# Side-chain edits to a minibinder against an HTH hxlR-type domain-containing protein

Target sequence: MQNFHHTNDCPIRDILTRIGEKWPMLVLVTLHANGTMRFSDIQKSIADISQRMLTVTLRNLETDGLVSRKVYPEVPPRVEYKLTVTGQSLIPHIDALVGWALEHMPDILSRRKSRTA

Starting binder, 71 residues: GLSAKEILDIALDIYKKFIAAGGDDPKEFKKILKAIMPEYALYIFGEDDNDLDNLDDLVDYLDIKIDEYNQ

The two are predicted to dock like this:
Amino acid sequence: MQNFHHTNDCPIRDILTRIGEKWPMLVLVTLHANGTMRFSDIQKSIADISQRMLTVTLRNLETDGLVSRKVYPEVPPRVEYKLTVTGQSLIPHIDALVGWALEHMPDILSRRKSRTA
Amino acid sequence: GLSAKEILDIALDIYKKFIAAGGDDPKEFKKILKAIMPEYALYIFGEDDNDLDNLDDLVDYLDIKIDEYNQ
């Protein structure tokens, strides 16, 4: 693991900023589960994501090479999204994080509630 | 009538002006586009005003085209 002592250019800090939040991880998992999806299908699959937030999330994932898109300029237009090979390779790591959360969050939440009593 | 390309090019021009004027609400863009191109509204958006899928897909497409234009 690279050390991120001295700069904002640390790969771990960069990855956490880009994909360490709720919306990128949910989009990746959704595409993994369903394969190729249209924008509107992704939005309906993820509760509470706004159109703007999904747009930003997909743009960042596409820029980072985790998601690819294909544009069909028909009417109404169709834009399809899918995981790239690199995006697929990230899924086992997200699964590991989810597993950790399922194991430890009950205790974490219990401790969090006791601090406000 | 207009081809798919011509419809999308007109929609892109209108969308660019909407964004430049500070527009950010897709539903407001839909109203504007329906007012300018009423004969294509059913084709672009479908019959159900409560179904936003075609609007959301259109805006995604138009945002992609603006990003390509600015590159």

The site on this HTH hxlR-type protein combined a largely hydrophobic patch (Phe39, Val71, Val79, Tyr81) and a proline-rich loop (Pro73 to Pro77) with basic residues, including Arg38, Lys44 and Arg59. The binder's fourth helix supplied most of the contacts, while its first and third helices met the loop.

All structures and changes in binding described here were computed from a model of the interface, not measured. Each candidate was made from, and compared with, the best design so far, called the parent.

## Candidate 1: I7T and D63E

The modelled interface deteriorated sharply. In the parent, binder Ile7 in the first helix rested against target Val75, while binder Asp63 in the fourth grazed target Gln51, Thr55 and Arg59. Threonine offers less hydrophobic surface than isoleucine, which may have mattered. However, the candidate could not be placed reliably on the target, and neither edit was tested alone.

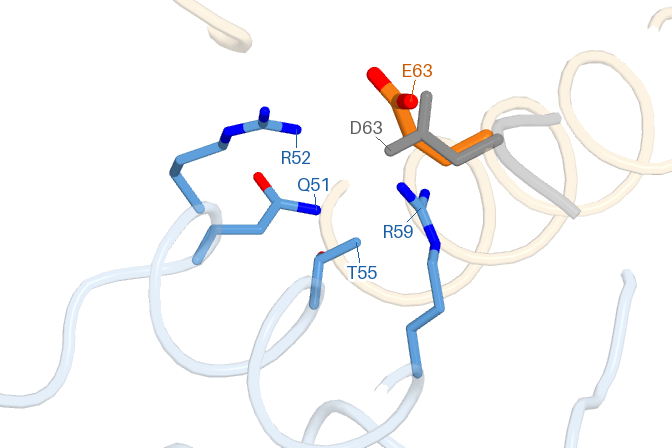
D63E near target Gln51, Arg52, Thr55 and Arg59, with the old side chain gray, the new one orange and target residues blue. Only one of the repeated predictions is pictured each time, with dashes for its possible hydrogen bonds; the description keeps to bonds found in a majority of the models.

## Candidate 2: D56Y

This edit was expected to enhance affinity and was carried forward. Binder Asp56, in the fourth helix, had touched only target Phe39. Tyrosine kept that contact and also reached target Gln43 and Gln51. Its broad ring probably covered this surface better than a short, charged side chain could.

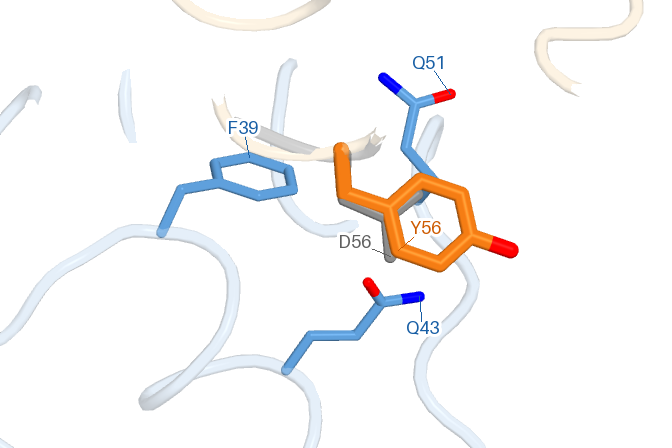
D56Y beside target Phe39, Gln43 and Gln51.

## Candidate 3: D60Q

Glutamine was expected to reduce affinity, so the parent stayed. Binder Asp60, midway along the fourth helix, lay against target Phe39 and Tyr81, hydrogen-bonded to Tyr81 and formed a salt bridge with Arg59. Glutamine contacted target Phe39 and Val79 and bonded to Thr55 and Tyr81, but lost the salt bridge. The missing charge seemed to outweigh these gains, even with a new backbone hydrogen bond between binder Asp24 and target Arg52.

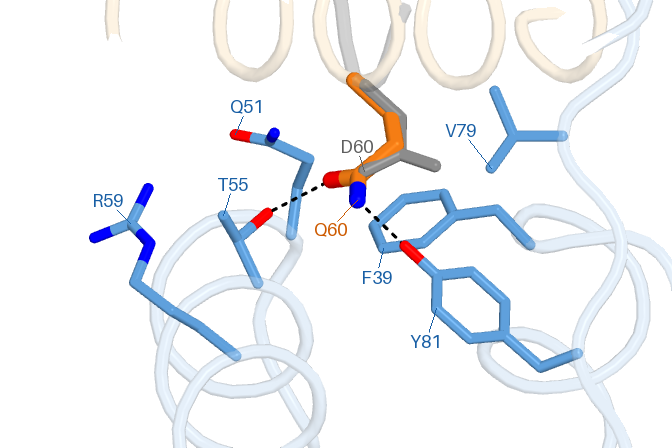
D60Q among target Phe39, Thr55, Arg59, Val79 and Tyr81.

## Candidate 4: D53A

Predicted affinity was essentially unchanged, and the edit was not kept. Binder Asp53, early in the fourth helix, touched target Ser40 and formed a salt bridge with Lys44, but also sat near the target's negative Asp41. Alanine only brushed Ser40 and Lys44. Removing an attraction and a repulsion together may have left the balance even.

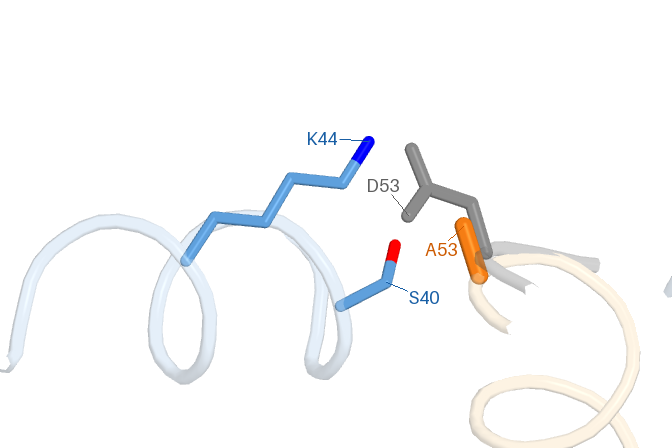
D53A next to target Ser40 and Lys44.

## Candidate 5: D60W

With tryptophan, the modelled interface deteriorated greatly. The new side chain retained the aspartate's hydrogen bond to target Tyr81 and spread across Phe39, Thr55, Arg59 and Val79, but could not form the salt bridge. A bulky neutral ring against arginine was probably a poor substitute for a negative charge, however much surface it covered.

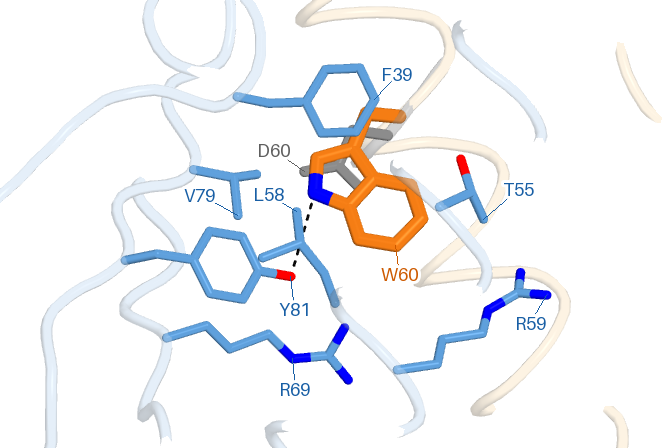
D60W with target Phe39, Thr55, Arg59, Val79 and Tyr81.

## Candidate 6: V59Y and Y61L

Together these fourth-helix edits were expected to reduce affinity severely. Binder Tyr61 had spanned target Val71, Pro73, Pro77 and Val79, whereas binder Val59 hardly reached target Gln51. The candidate had no dependable bound arrangement to inspect. Aromatic rings pack well against prolines, so losing Tyr61 was a plausible cause, although added bulk at position 59 could also have contributed.

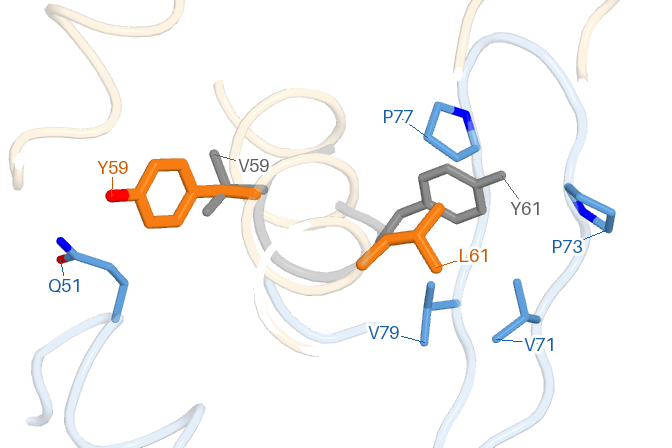
Y61L and V59Y with target Gln51, Val71, Pro73, Pro77 and Val79.

## Candidate 7: M37E and Y43K

The modelled interface improved, and both edits entered the parent. Binder position 37, in a loop, made no lasting target contact as either methionine or glutamate. In the third helix, binder Tyr43 had leaned on target Val75, while lysine only skimmed Val75 and Pro76. These contacts did not explain the gain, and neither edit could be credited separately.

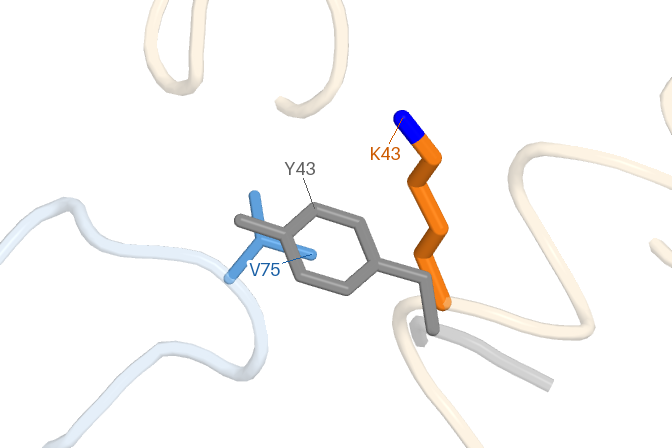
Y43K beside target Val75.

## Candidate 8: D60E

Lengthening this acidic side chain was expected to enhance affinity, and the candidate became the parent. In the preceding design, binder Asp60 contacted target Phe39 and Tyr81 but no longer showed its salt bridge to Arg59. Glutamate made that bridge, hydrogen-bonded to target Thr55 and Tyr81, and lay against Phe39 and Val79. Nearby, binder Asn54 gained a hydrogen bond to target Arg38, and binder Asp57 reached target Arg78 and the Val79 backbone.

Glutamine had offered similar reach and the same hydrogen-bond partners without the charge. The comparison suggested that length and negative charge were useful in combination.

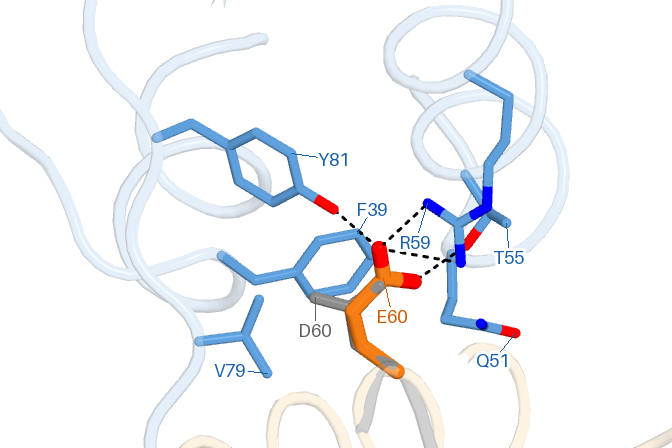
D60E among target Phe39, Thr55, Arg59, Val79 and Tyr81.

## Candidate 9: I44L and Y56L

The modelled interface held about level, and the parent was retained. In the binder's third helix, Leu44 settled against target Val75, which isoleucine had only grazed. Binder Leu56 kept the tyrosine's contacts with target Phe39 and Gln51 but exchanged Gln43 for Ser40. Leucine may have been an adequate replacement at position 56, or the two edits may have offset each other.

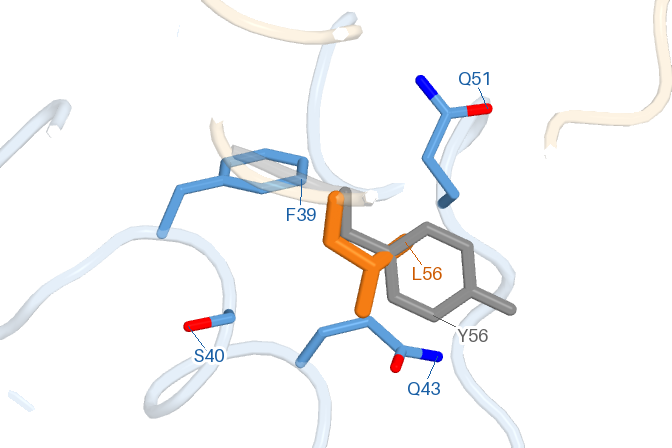
Y56L with target Phe39, Ser40, Gln43 and Gln51.

## Candidate 10: L58R and D63E

A large reduction in affinity was predicted. Binder Leu58, in the fourth helix, had rested on target Pro77; arginine contacted both Pro76 and Pro77 and bonded to the Pro77 backbone. Binder Asp63 had by now formed a salt bridge with target Arg52, which glutamate lost.

Elsewhere, binder Lys43 gained contact with target Val75, but binder Asn54 lost target Pro76, and binder Asp57 lost target Arg78 and Val79. Either a charge beside the hydrophobic loop or the broken bridge could have been costly.

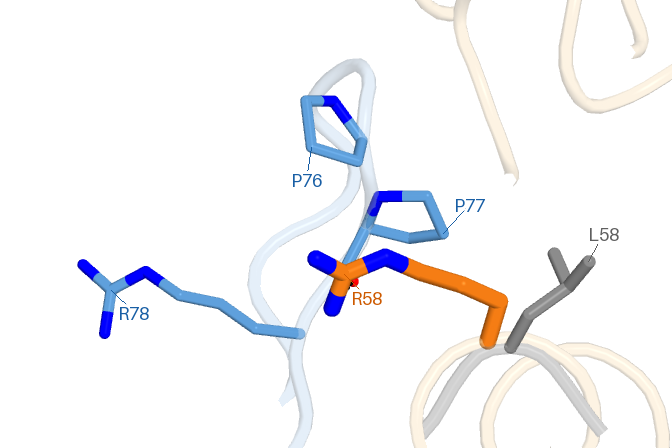
L58R against target Pro76, Pro77 and Arg78.

## Candidate 11: D53P and D57E

The modelled interface deteriorated markedly, and the binder shifted on the target. Binder Asp57 had formed a salt bridge with target Arg38 and hydrogen bonds to Ser40 and the backbones of Ser40 and Val79. Glutamate paired with target Arg59 instead, while binder Glu60 lost its own bridge to that residue. Binder Pro53 kept none of the aspartate's contacts.

The network around position 57 may have required a short side chain, though proline could also have altered the start of the helix.

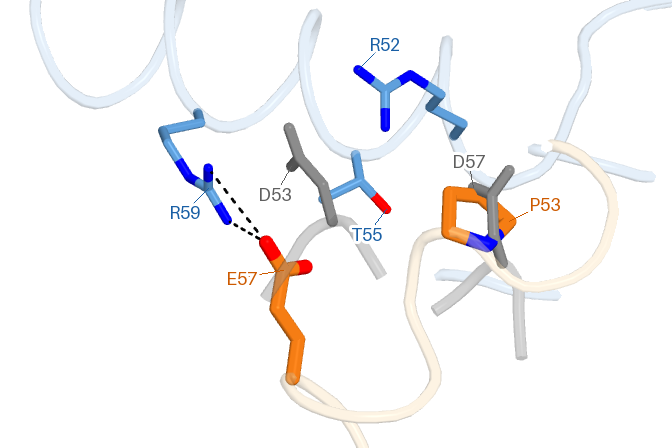
D57E and D53P with target Arg52, Thr55 and Arg59, the old binder superimposed on the new pose.

## Candidate 12: Y15A and D53L

This pair was expected to reduce affinity greatly. Binder Tyr15, in the first helix, had made only glancing contact with target Arg52, and binder Asp53 had paired with target Lys44. No trustworthy placement emerged for the candidate. Since alanine had been tolerated at position 53, charge loss alone seemed an unlikely explanation. Leucine's bulk or a structural role for Tyr15 remained possible.

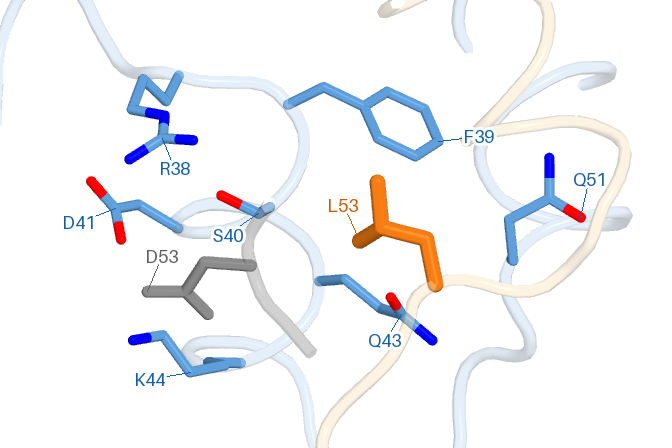
D53L near target Ser40, Asp41, Gln43 and Lys44, the variant superimposed on the earlier design's pose.

## Candidate 13: E60Y

Tyrosine made the modelled interface deteriorate steeply. It contacted target Phe39, Thr55, Val79 and Tyr81 and still bonded to Tyr81, but gave up glutamate's hydrogen bond to Thr55 and salt bridge to Arg59. Binder Asp57 also lost target Arg78 and Val79, although binder Ile44 gained target Val75. As with tryptophan, an aromatic ring appeared unable to replace the acid.

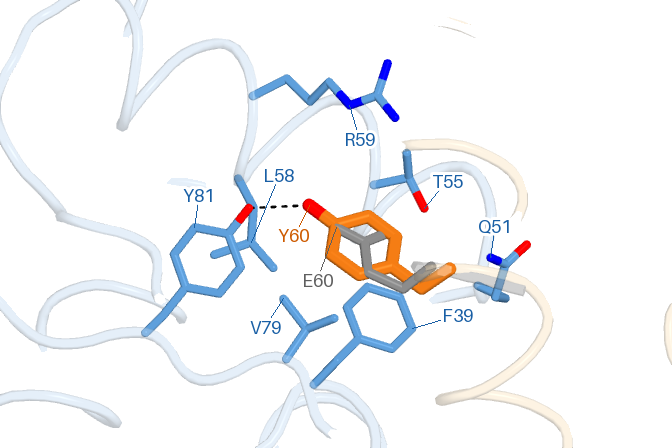
E60Y among target Phe39, Thr55, Arg59, Val79 and Tyr81.

## Candidate 14: A4L and L8M

These first-helix edits were expected to reduce affinity by a wide margin. Binder Ala4 had touched target Glu74, whereas leucine met Val75 instead. Binder Leu8 had fitted against target Pro73, Val75 and Pro77, and methionine lost Pro73. Both replacements were hydrophobic, which suggested that shape mattered along this loop, though their effects could not be separated.

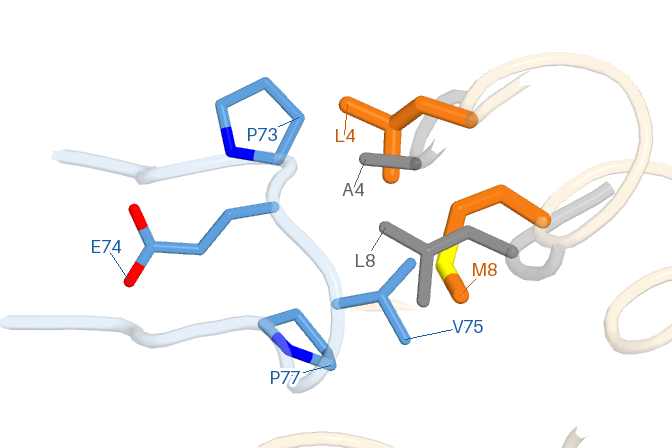
L8M and A4L along target Pro73, Glu74, Val75 and Pro77.

## Candidate 15: D53Y and D63E

The modelled interface deteriorated severely as the binder changed position. Neither new side chain held a steady contact, so the salt bridges from binder Asp53 to target Lys44 and from binder Asp63 to target Arg52 disappeared. Binder Asn54 and Asp57 lost contacts too. Every candidate containing D63E had fared much worse than its parent, but always alongside another edit, so its role remained uncertain.

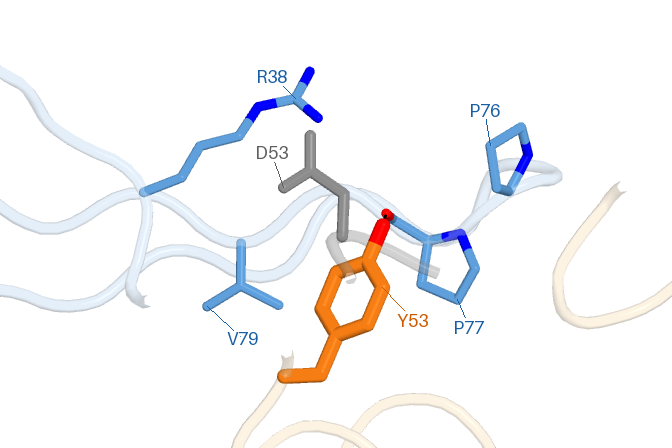
D53Y with target Arg38, Pro76, Pro77 and Val79, the old binder superimposed on the new pose.

## Candidate 16: K30R and D67E

The pair was expected to enhance affinity, and both edits were kept. Binder position 30, in the second helix, had no persistent target contact before or after. Near the end of the fourth helix, binder Glu67 preserved the aspartate's salt bridge with target Arg59 and additionally lay against that side chain. Its extra reach was a plausible benefit, although K30R may have contributed indirectly.

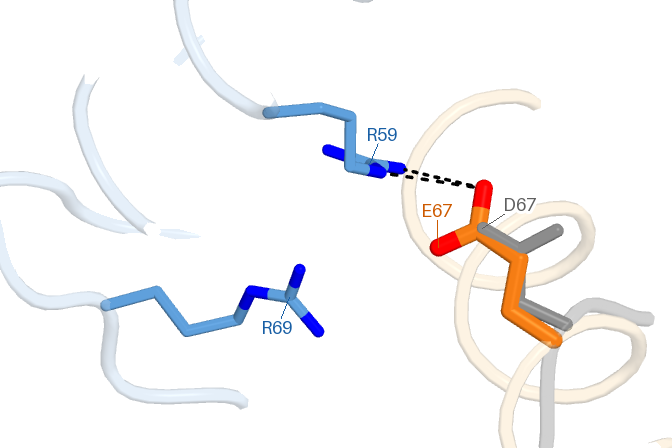
D67E beside target Arg59 and Arg69.

## The final design

Candidate 16 ranked best overall, carrying K30R, M37E, Y43K, D56Y, D60E and D67E. Its interface was confidently predicted, and its expected affinity was far above that of the starting binder.

Final sequence: GLSAKEILDIALDIYKKFIAAGGDDPKEFRKILKAIEPEYALKIFGEDDNDLDNLYDLVEYLDIKIEEYNQ

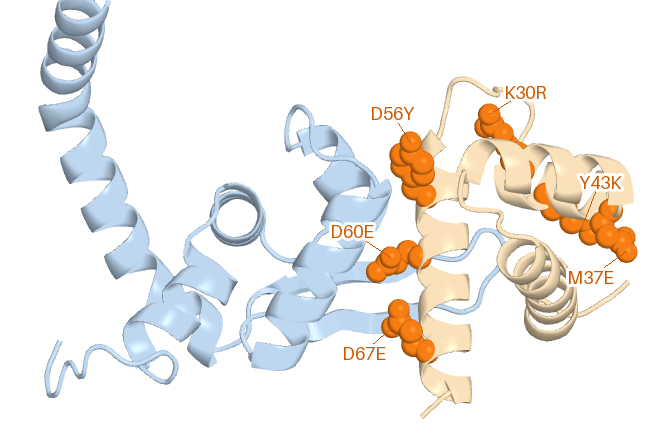
The whole final complex, with the target pale blue, the binder pale orange and side chains that differ from the start as orange spheres.

## What this target wants from a binder

The predictions favored an acidic fourth helix with side-chain lengths matched to their partners. Binder Asp57 engaged target Arg38 and Ser40, binder Asp63 paired with target Arg52, and binder Glu60 and Glu67 reached target Arg59. The evidence was clearest at position 60, where glutamate did best. Binder Asp53 could give way to alanine with little predicted change.

The favored designs also covered the target's nonpolar surface. Binder Tyr56 lay over target Phe39, with leucine a possible alternative, while binder Leu58, Tyr61 and Ile64 covered the target's proline-rich loop and adjoining strands. Binder Ala4, Ile7 and Leu8 met that loop from the first helix.

The predictions argued most directly against glutamine or aromatic residues at binder position 60. From paired edits only, they also discouraged lengthening Asp57 or Asp63, charging Leu58, shrinking Tyr61 or Tyr15, placing proline or bulky residues at position 53, and reshaping the first helix's hydrophobic contacts.